# Minibinder variants against a Campylobacter DUF4917 family protein

Target, a DUF4917 family protein from Campylobacter: MIKTISKYITEEYYERIFFKMNDKNQLLTYEDIKRKMTMLSQKNNVLLLGNGFSIAYEANFSFENLINNMNKNDNIINNLFSKLELTNSHDIEEIMKHLEISQRVLECFDFNDKSSIVEEYKIKLKEEFIKIIREKHPKFLDEKSSTAIEFIESYSNIFTLNYDLLLYWLIMEYNKQAKDDKRKKYCDGFFKKDSSLIFQKDYRDKNFFFLHGALHLFEIDNKLIKIRNKDKAILDQIIQQIDNKNYPVCFRWRF

Starting binder: GEGDEFNIVVVVAPGENLEGMIETPQEAADDEDDPRIKRALLLQVEAAEILLAEQRREEARRQ

Folding the sequences together gives this model.
């Protein structure tokens, strides 16, 4: 049974991570929140992260913020975001779905010239997305990471709705420290097989989950594959996959 | 464990859409075979539903 539910409303301050508990007439400092989390049993602690976590850390991690900052000066691209009645105004995934369906319908009507125009706009949208990732997405963690790691390490299971690399990078840094200190690591279920990291459900004492997928996760040949955060800049590897028409799972997980 | 109690923490922005916090974890729970992970996902859904109901009451009071 649920013993406690705590809702933290994050603030949009780029230099620091602030958490506000939605509690009557009381703002809690970061230290108060940390103390409260430390008093809770780690064994049964569950953390759910929404977009507010990424915005509070650094807005340029946030997928919503990146999409909102994409160049939309092209009239058709602007219409795709404003006129398709999207669930969320930043839902590029839903736009791509609409474009794919529309191409198939246009081809059924033998409107192949118009289907080709749709294909051109899929490519333009991809190019603008790659451009904003390259220009705005952080390339590595900063000093705030130690504070964020202290916050997330108290939970046995961490679930995120976010697509960005923030949680992945924080967990990789935690796991590096945990290895040095002989502590238990967080597991995402990916294991090395034939030079690739392939998802093979093998849950441990600490786990983390990308419920909507993530920028570093791909489905290739019906297998869920993770891009390594190792010898290459992970963003460059993600961009390379997109250039090769391999899209992150976050674009297709709900289909 | 039958005596196990769970503490759930949700970190969101003001006005963040909570409906996605129900549908996706529910679908994941339906496909999950590990009873501990399945239970954690279902508890997450319950917590999100409680928070969504609270949000809707707040919106109604502001009219």
């Amino acid at each position: 049974m649920i013993k406690t539910i705590s809702k933290y409303i994050t603030e949009e301050y780029y230099e620091r991570i602030f958490f506000k508990m939605n509690d009557k007439n009381q703002l809690l400092t970061y230290e108060d929140i940390k103390r409260k989390m430390t008093m809770l049993s780690q064994k049964n602690n569950v953390l759910l992260l929404g977009n507010g976590f990424s915005i509070a850390y650094e807005a340029n991690f946030s997928f919503e913020n990146l999409i909102n900052n994409m160049n939309k000066n092209d009239n058709i691209i602007n219409n795709l975001f404003s006129k398709l009645e999207l669930t969320n105004s930043h839902d590029i995934e839903e736009i791509m779905k609409h474009l794919e369906i529309s191409q198939r319908v246009l081809e059924c009507f033998d409107f192949n010239d118009k289907s080709s125009i749709v294909e051109e706009y899929k490519i333009k949208l991809k190019e603008e997305f790659i451009k904003i990732i390259r220009e705005k997405h952080p390339k590595f963690l900063d000093e705030k990471s130690s504070t964020a790691i202290e916050f997330i390490e108290s939970y046995s299971n961490i679930f995120t709705l976010n697509y960005d690399l923030l949680l992945y990078w924080l967990i990789m840094e935690y796991n590096k420290q945990a290895k040095d200190d002989k502590r238990k690591k967080y597991c995402d279920g990916f294991f090395k097989k034939d030079s690739s990291l392939i998802f093979q459900k093998d849950y441990r004492d600490k786990n983390f989950f990308f419920l909507h997928g993530a920028l570093h996760l791909f489905e290739i040949d019906n297998k869920l594959i993770k891009i390594r955060n190792k010898d290459k800049a992970i963003l460059d590897q993600i961009i390379q996959q997109i250039d090769n028409k391999n899209y992150p799972v976050c674009f297709r997980w709900r289909f | 464990g039958e005596g196990d109690e769970f503490n759930i923490v949700v970190v969101v922005a003001p006005g963040e859409n909570l409906e996605g916090m129900i549908e996706t974890p529910q679908e994941a729970a339906d496909d999950e075979d590990d009873p501990r992970i399945k239970r954690a996902l279902l508890l997450q859904v319950e917590a999100a539903e409680i928070l969504l109901a609270e949000q809707r009451r707040e919106e109604a009071r502001r009219q």

All structures and binding outcomes here were computed, and none was tested by experiment.

## Asn7Phe

With Asn7Phe, the binder was predicted to bind about as before, so the parent sequence stayed. Asparagine had hydrogen-bonded to target Thr4 and Asn45. In a shifted pose, phenylalanine lost the Thr4 bond but reached target Ile33 and Lys36, perhaps trading polar contact for packing.

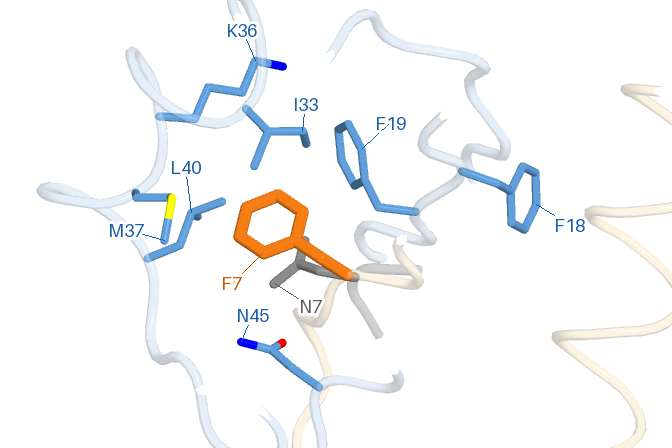
Asn7Phe near target Ile33, Lys36 and Asn45, with the old binder overlaid on the new pose (old side chain gray, new orange, target residues blue). Only one of the repeated predictions is pictured each time, with dashes for its possible hydrogen bonds; the text follows the consensus of the predictions, so the two can differ.

## Ala13Pro

Ala13Pro left a weaker predicted binder and was dropped. The loop alanine had only brushed target Thr10 and Gly52. Proline restricts the backbone and may have strained the loop, but no reliable pose emerged to show this.

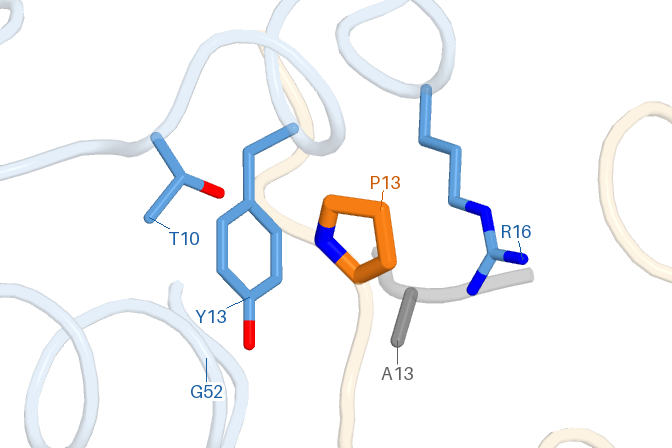
Ala13Pro beside target Thr10 and Gly52.

## Glu5Met/Leu43Ala

When Glu5Met/Leu43Ala was made, predicted binding fell sharply, and the candidate was discarded. Binder Glu5 had formed a salt bridge with target Lys3, while binder Leu43 had rested against target Ile2. Losing the charge or the hydrophobic bulk could have mattered, though the new complex was too uncertain to interpret.

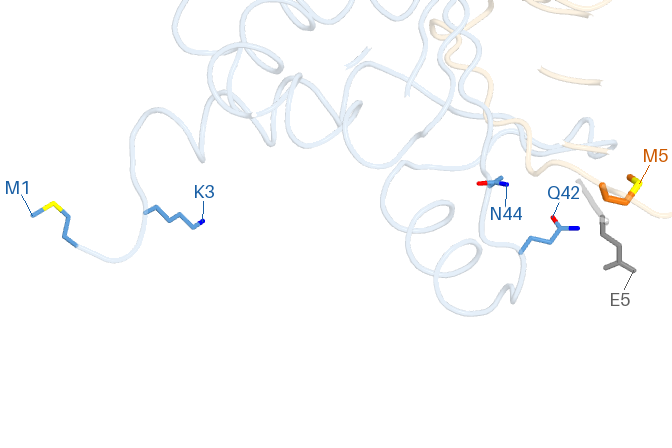
Glu5Met beside target Lys3 and Asn44.

## Asn7His/Pro14Asn

Modeling suggested that Asn7His/Pro14Asn greatly loosened binding relative to the parent sequence, which was retained. Binder Asn7 had hydrogen-bonded to target Thr4 and Asn45, and binder Pro14 had touched target Ile9. The candidate could not be placed reliably, and neither mutation could be blamed alone.

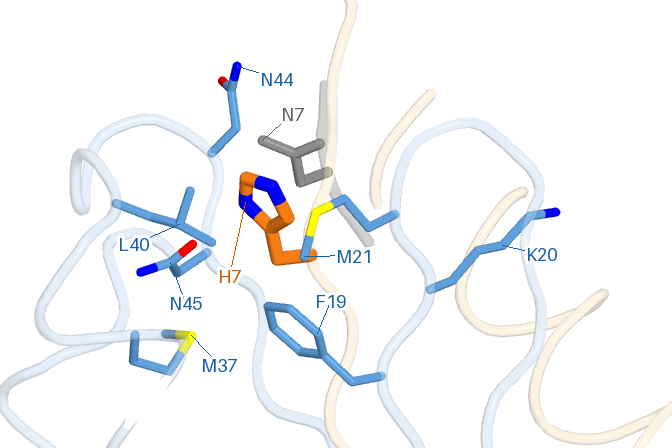
Asn7His near target Leu40, Asn44 and Asn45.

## Glu16Tyr/Ala40Leu/Leu43Phe

For Glu16Tyr/Ala40Leu/Leu43Phe, the predicted verdict was strongly unfavorable, and nothing was kept. Binder Glu16 had hydrogen-bonded to the backbone of target Asn51 and Gly52, while binder Ala40 and Leu43 had met target Phe159 and Ile2, respectively. Lost bonds or crowding were possible causes, but no dependable pose was available.

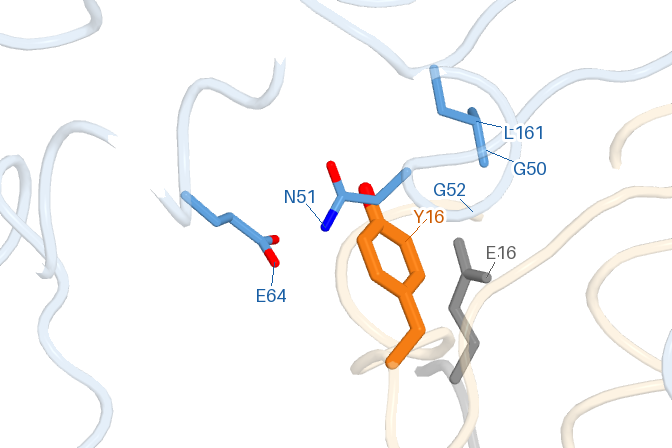
Glu16Tyr beside target Gly50, Asn51 and Gly52.

## Ala13Tyr

Carrying Ala13Tyr, the binder was predicted to bind far more readily and became the parent sequence. Where alanine had hardly reached the target, tyrosine packed against target Tyr13, Asn51, Gly52 and Ile55 and hydrogen-bonded to target Asn51 and Glu64. Its ring probably filled unused space, outweighing a lost backbone bond between binder Val11 and target Gly50.

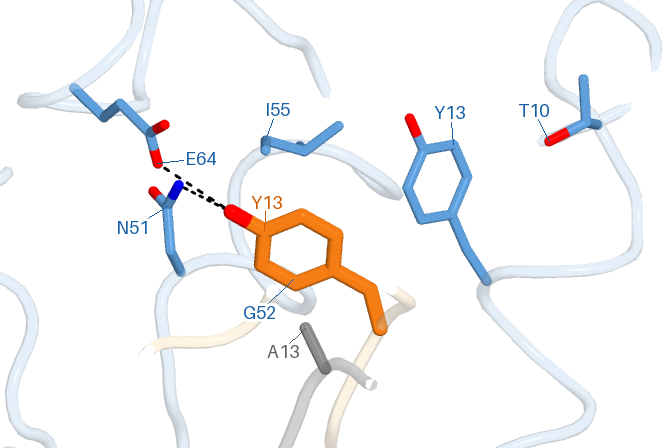
Ala13Tyr among target Tyr13, Asn51, Ile55 and Glu64.

## Val9Met/Glu46Asp

Val9Met/Glu46Asp left a much weaker predicted binder and was rejected. Methionine preserved the backbone pairing with target Val46 and Leu48, but nearby binder Val11 lost contact with target Leu49 and Phe151. The shorter binder Asp46 gave up a salt bridge to target Lys20. Either disturbance might have contributed.

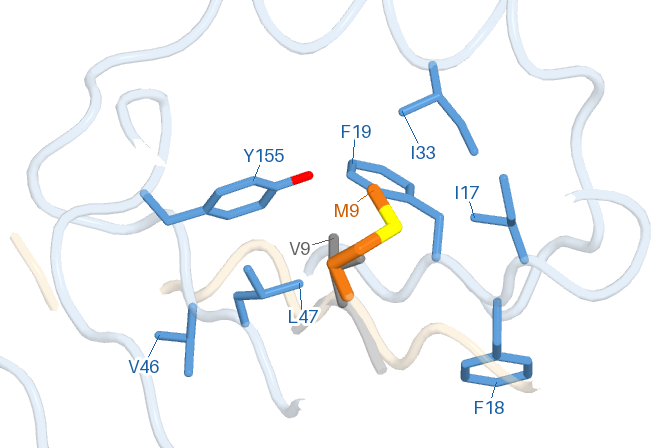
Val9Met among target Ile17, Leu47 and Tyr155.

## Asn7Val/Tyr13Ala

Once Asn7Val/Tyr13Ala was introduced, computed binding dropped steeply, so the parent sequence stood. Valine lost the hydrogen bond to target Asn45, and alanine retained only the contact with target Tyr13. Removing the tyrosine probably explained part of the drop, given its earlier effect alone.

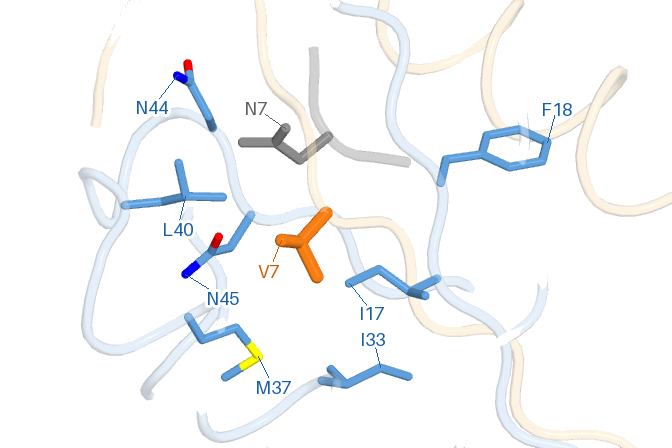
Asn7Val near target Ile33, Met37 and Asn45.

## Asp4Glu/Val9Ile/Ala40Ile

The modeled complex suggested that Asp4Glu/Val9Ile/Ala40Ile tightened binding, and all three mutations were carried forward. Binder Glu4 grazed target Lys43 and Asn44, and binder Ile9 exchanged target Ile33 for Ile17. Binder Ile40 met target Val46 and Phe159 as alanine had, possibly covering that hydrophobic patch more fully. Their contributions could not be separated.

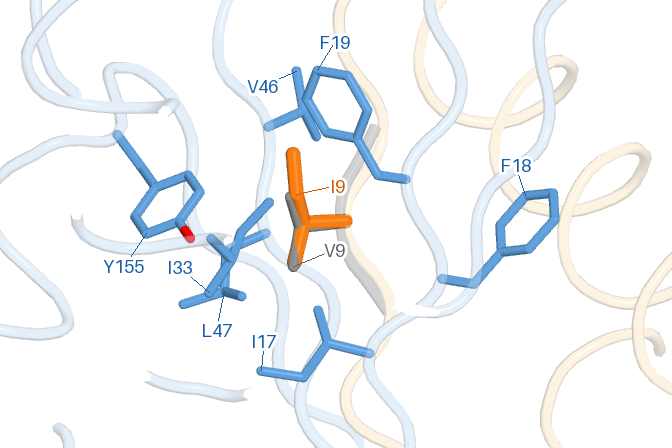
Val9Ile among target Ile17, Phe19 and Tyr155.

## Glu5Asp

For Glu5Asp, the computed verdict was neutral, and the parent sequence was unchanged. By now binder Glu5 made only a backbone hydrogen bond to target Asn44. Aspartate merely skimmed target Asn22 and Asn44, suggesting that this position contributed little here.

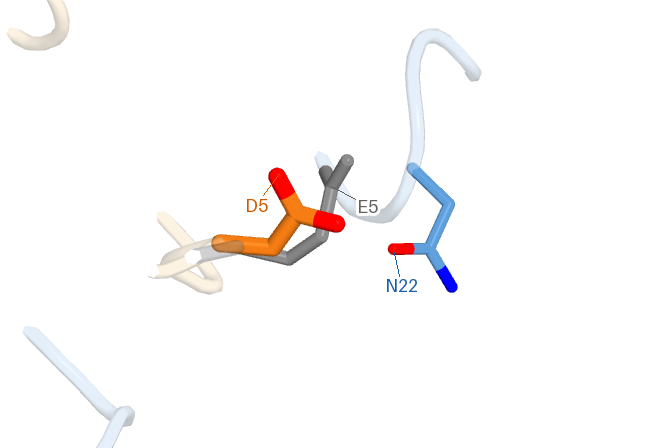
Glu5Asp beside target Asn22.

## Phe6Ile/Gly20Ser/Ala28Val

With Phe6Ile/Gly20Ser/Ala28Val, the binder was expected to bind less readily and was set aside. Isoleucine lost phenylalanine's packing against target Asn44, while serine, like glycine, scarcely met target Leu161. Valine gained contact with target Leu211, apparently too little to compensate.

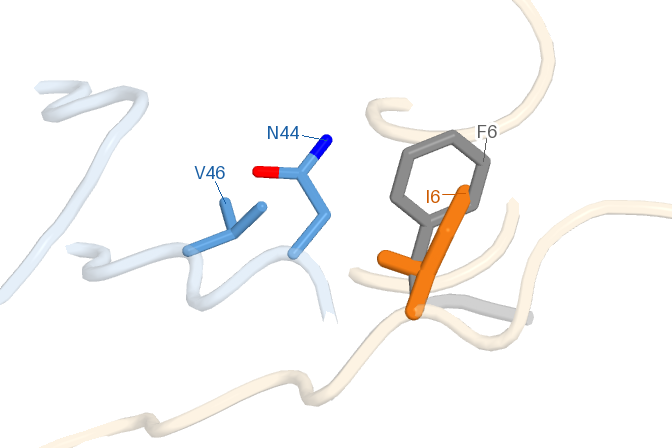
Phe6Ile beside target Asn44 and Val46.

## Ile9Val/Ala48Val

Ile9Val/Ala48Val produced a stronger predicted binder, which became the parent sequence. The restored binder Val9 kept target Met37, Leu47 and Tyr155 as partners, while binder Val48 only brushed target Leu48. The pose shifted, and binder Val11 gained a backbone bond to target Gly50 and packing against target Phe53, although contacts with target Arg16 and Lys20 were lost. The benefit may have come from this reseating.

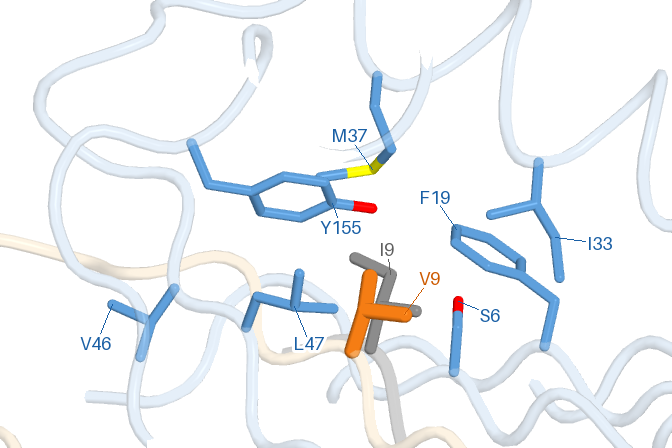
Ile9Val among target Met37, Leu47 and Tyr155.

## Glu16Pro/Glu32Ile

Making Glu16Pro/Glu32Ile sent predicted binding sharply down, and neither mutation was kept. Proline lost the hydrogen bonds to the backbone of target Asn51 and Gly52. Isoleucine lost the salt bridge to target Lys201 and the hydrogen bond to target Tyr203. The pose also moved, suggesting that one or both glutamates had anchored it.

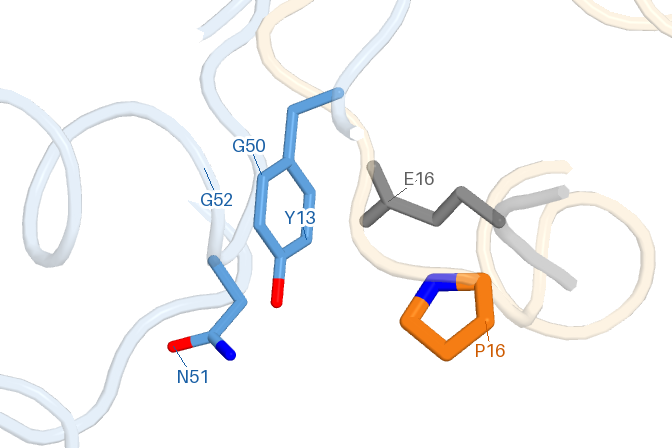
Glu16Pro near target Gly50, Asn51 and Gly52.

## Glu27Arg/Leu43Phe

The model suggested that Glu27Arg/Leu43Phe left binding essentially unchanged, so the parent sequence remained. Binder position 27 stayed peripheral despite its charge reversal. Target Lys20 gained packing from binder Phe43 and a salt bridge with binder Glu46, without evident benefit.

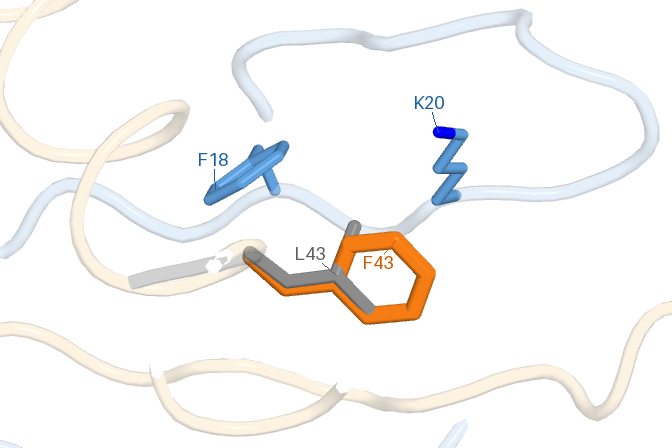
Leu43Phe near target Phe18 and Lys20, with the old binder overlaid on the new pose.

## Tyr13Pro/Gln44Leu

The predicted verdict on Tyr13Pro/Gln44Leu was unfavorable, and the candidate was dropped. Proline still met target Gly52 but lost target Tyr13 and Ile55, while leucine lost glutamine's contact with target Leu48. This fitted a role for the binder's aromatic ring, without isolating it.

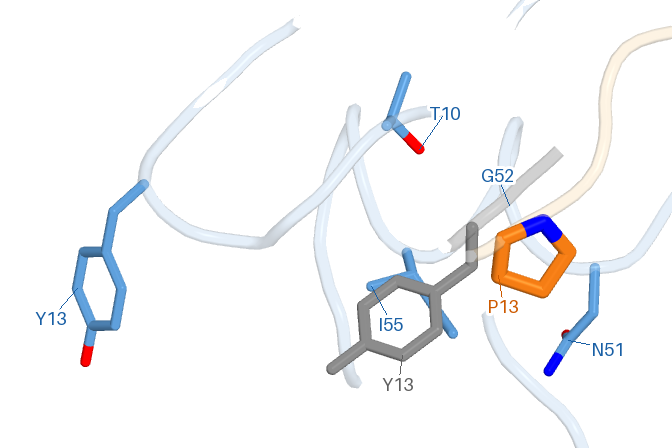
Tyr13Pro among target Tyr13, Gly52 and Ile55.

## Thr24Tyr

Bearing Thr24Tyr, the binder was predicted to bind much as before, and threonine stayed. Both side chains packed against target Leu161 and His212 and hydrogen-bonded to the histidine, though tyrosine lost target Leu211. Keeping a hydroxyl group may have explained the tolerance.

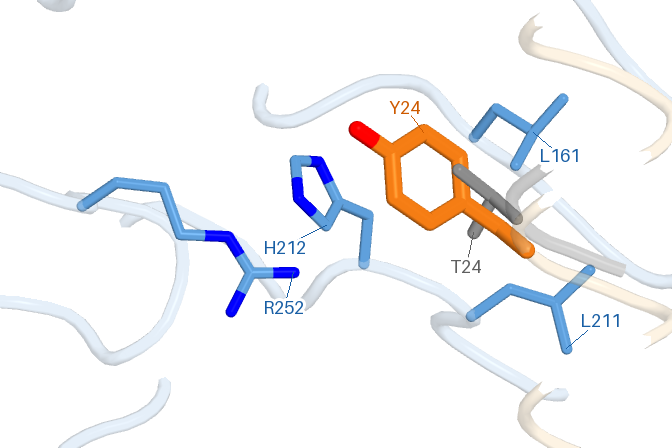
Thr24Tyr beside target Leu161, Leu211 and His212.

## Ala28Ile/Glu46Met

Ala28Ile/Glu46Met left a roughly equivalent predicted binder and was not adopted. Isoleucine lay against target Leu211 and Trp253, and methionine reached target Ile2. The contacts did not explain why this extra packing brought no gain.

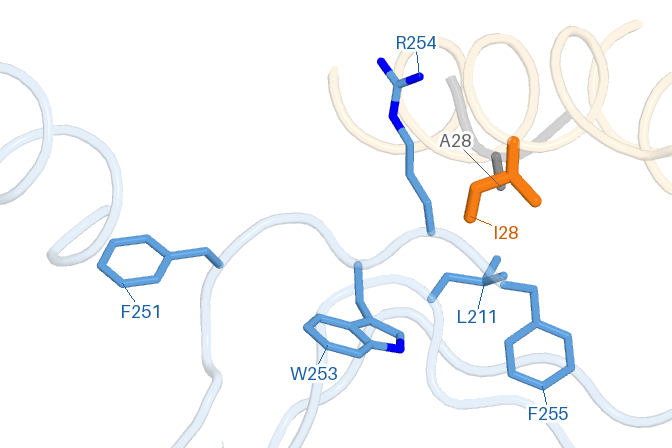
Ala28Ile near target Leu211 and Trp253.

## The overall best candidate

The best candidate carried Asp4Glu/Ala13Tyr/Ala40Ile/Ala48Val. It had a confidently modeled interface and far better predicted binding than the start.

Final binder: GEGEEFNIVVVVYPGENLEGMIETPQEAADDEDDPRIKRILLLQVEAVEILLAEQRREEARRQ

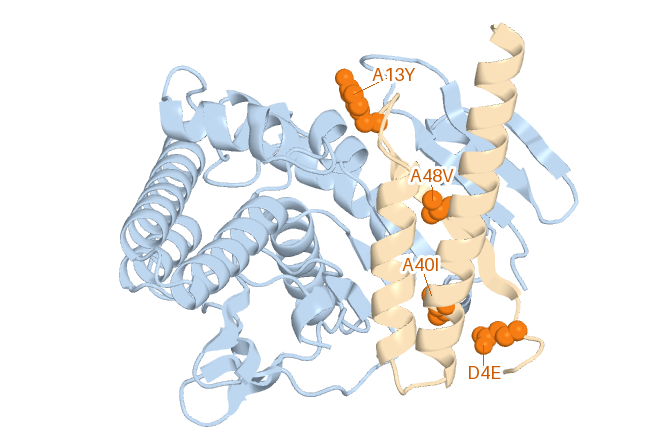
The whole final complex, with the target pale blue, the binder pale orange and side chains differing from the start as orange spheres.

## What the predictions favored

The predictions favored a binder strand whose positions 7, 9 and 11 paired with the target backbone from Asn44 to Gly50. Valines at binder positions 9 and 11 suited the adjoining hydrophobic surface. The clearest preference was tyrosine at binder position 13, against target Tyr13, Gly52 and Ile55. Its hydrogen bonds were absent from the final model, so packing seemed the more durable contribution.

The binder's helices supplied hydrophobic side chains at positions 21, 37, 40 and 41, covering target Val46, Leu48, Phe159, Leu161 and Phe209. Polar contacts came from binder Glu16 to the target backbone at Asn51 and Gly52, from binder Glu32 to target Lys201 and Tyr203, and from threonine or tyrosine at binder position 24 to target His212.

The predictions argued against alanine or proline at binder position 13. Less certainly, because these mutations came in combinations, they also disfavored methionine at binder position 9 and replacing the binder's Phe6, Glu16 or Glu32.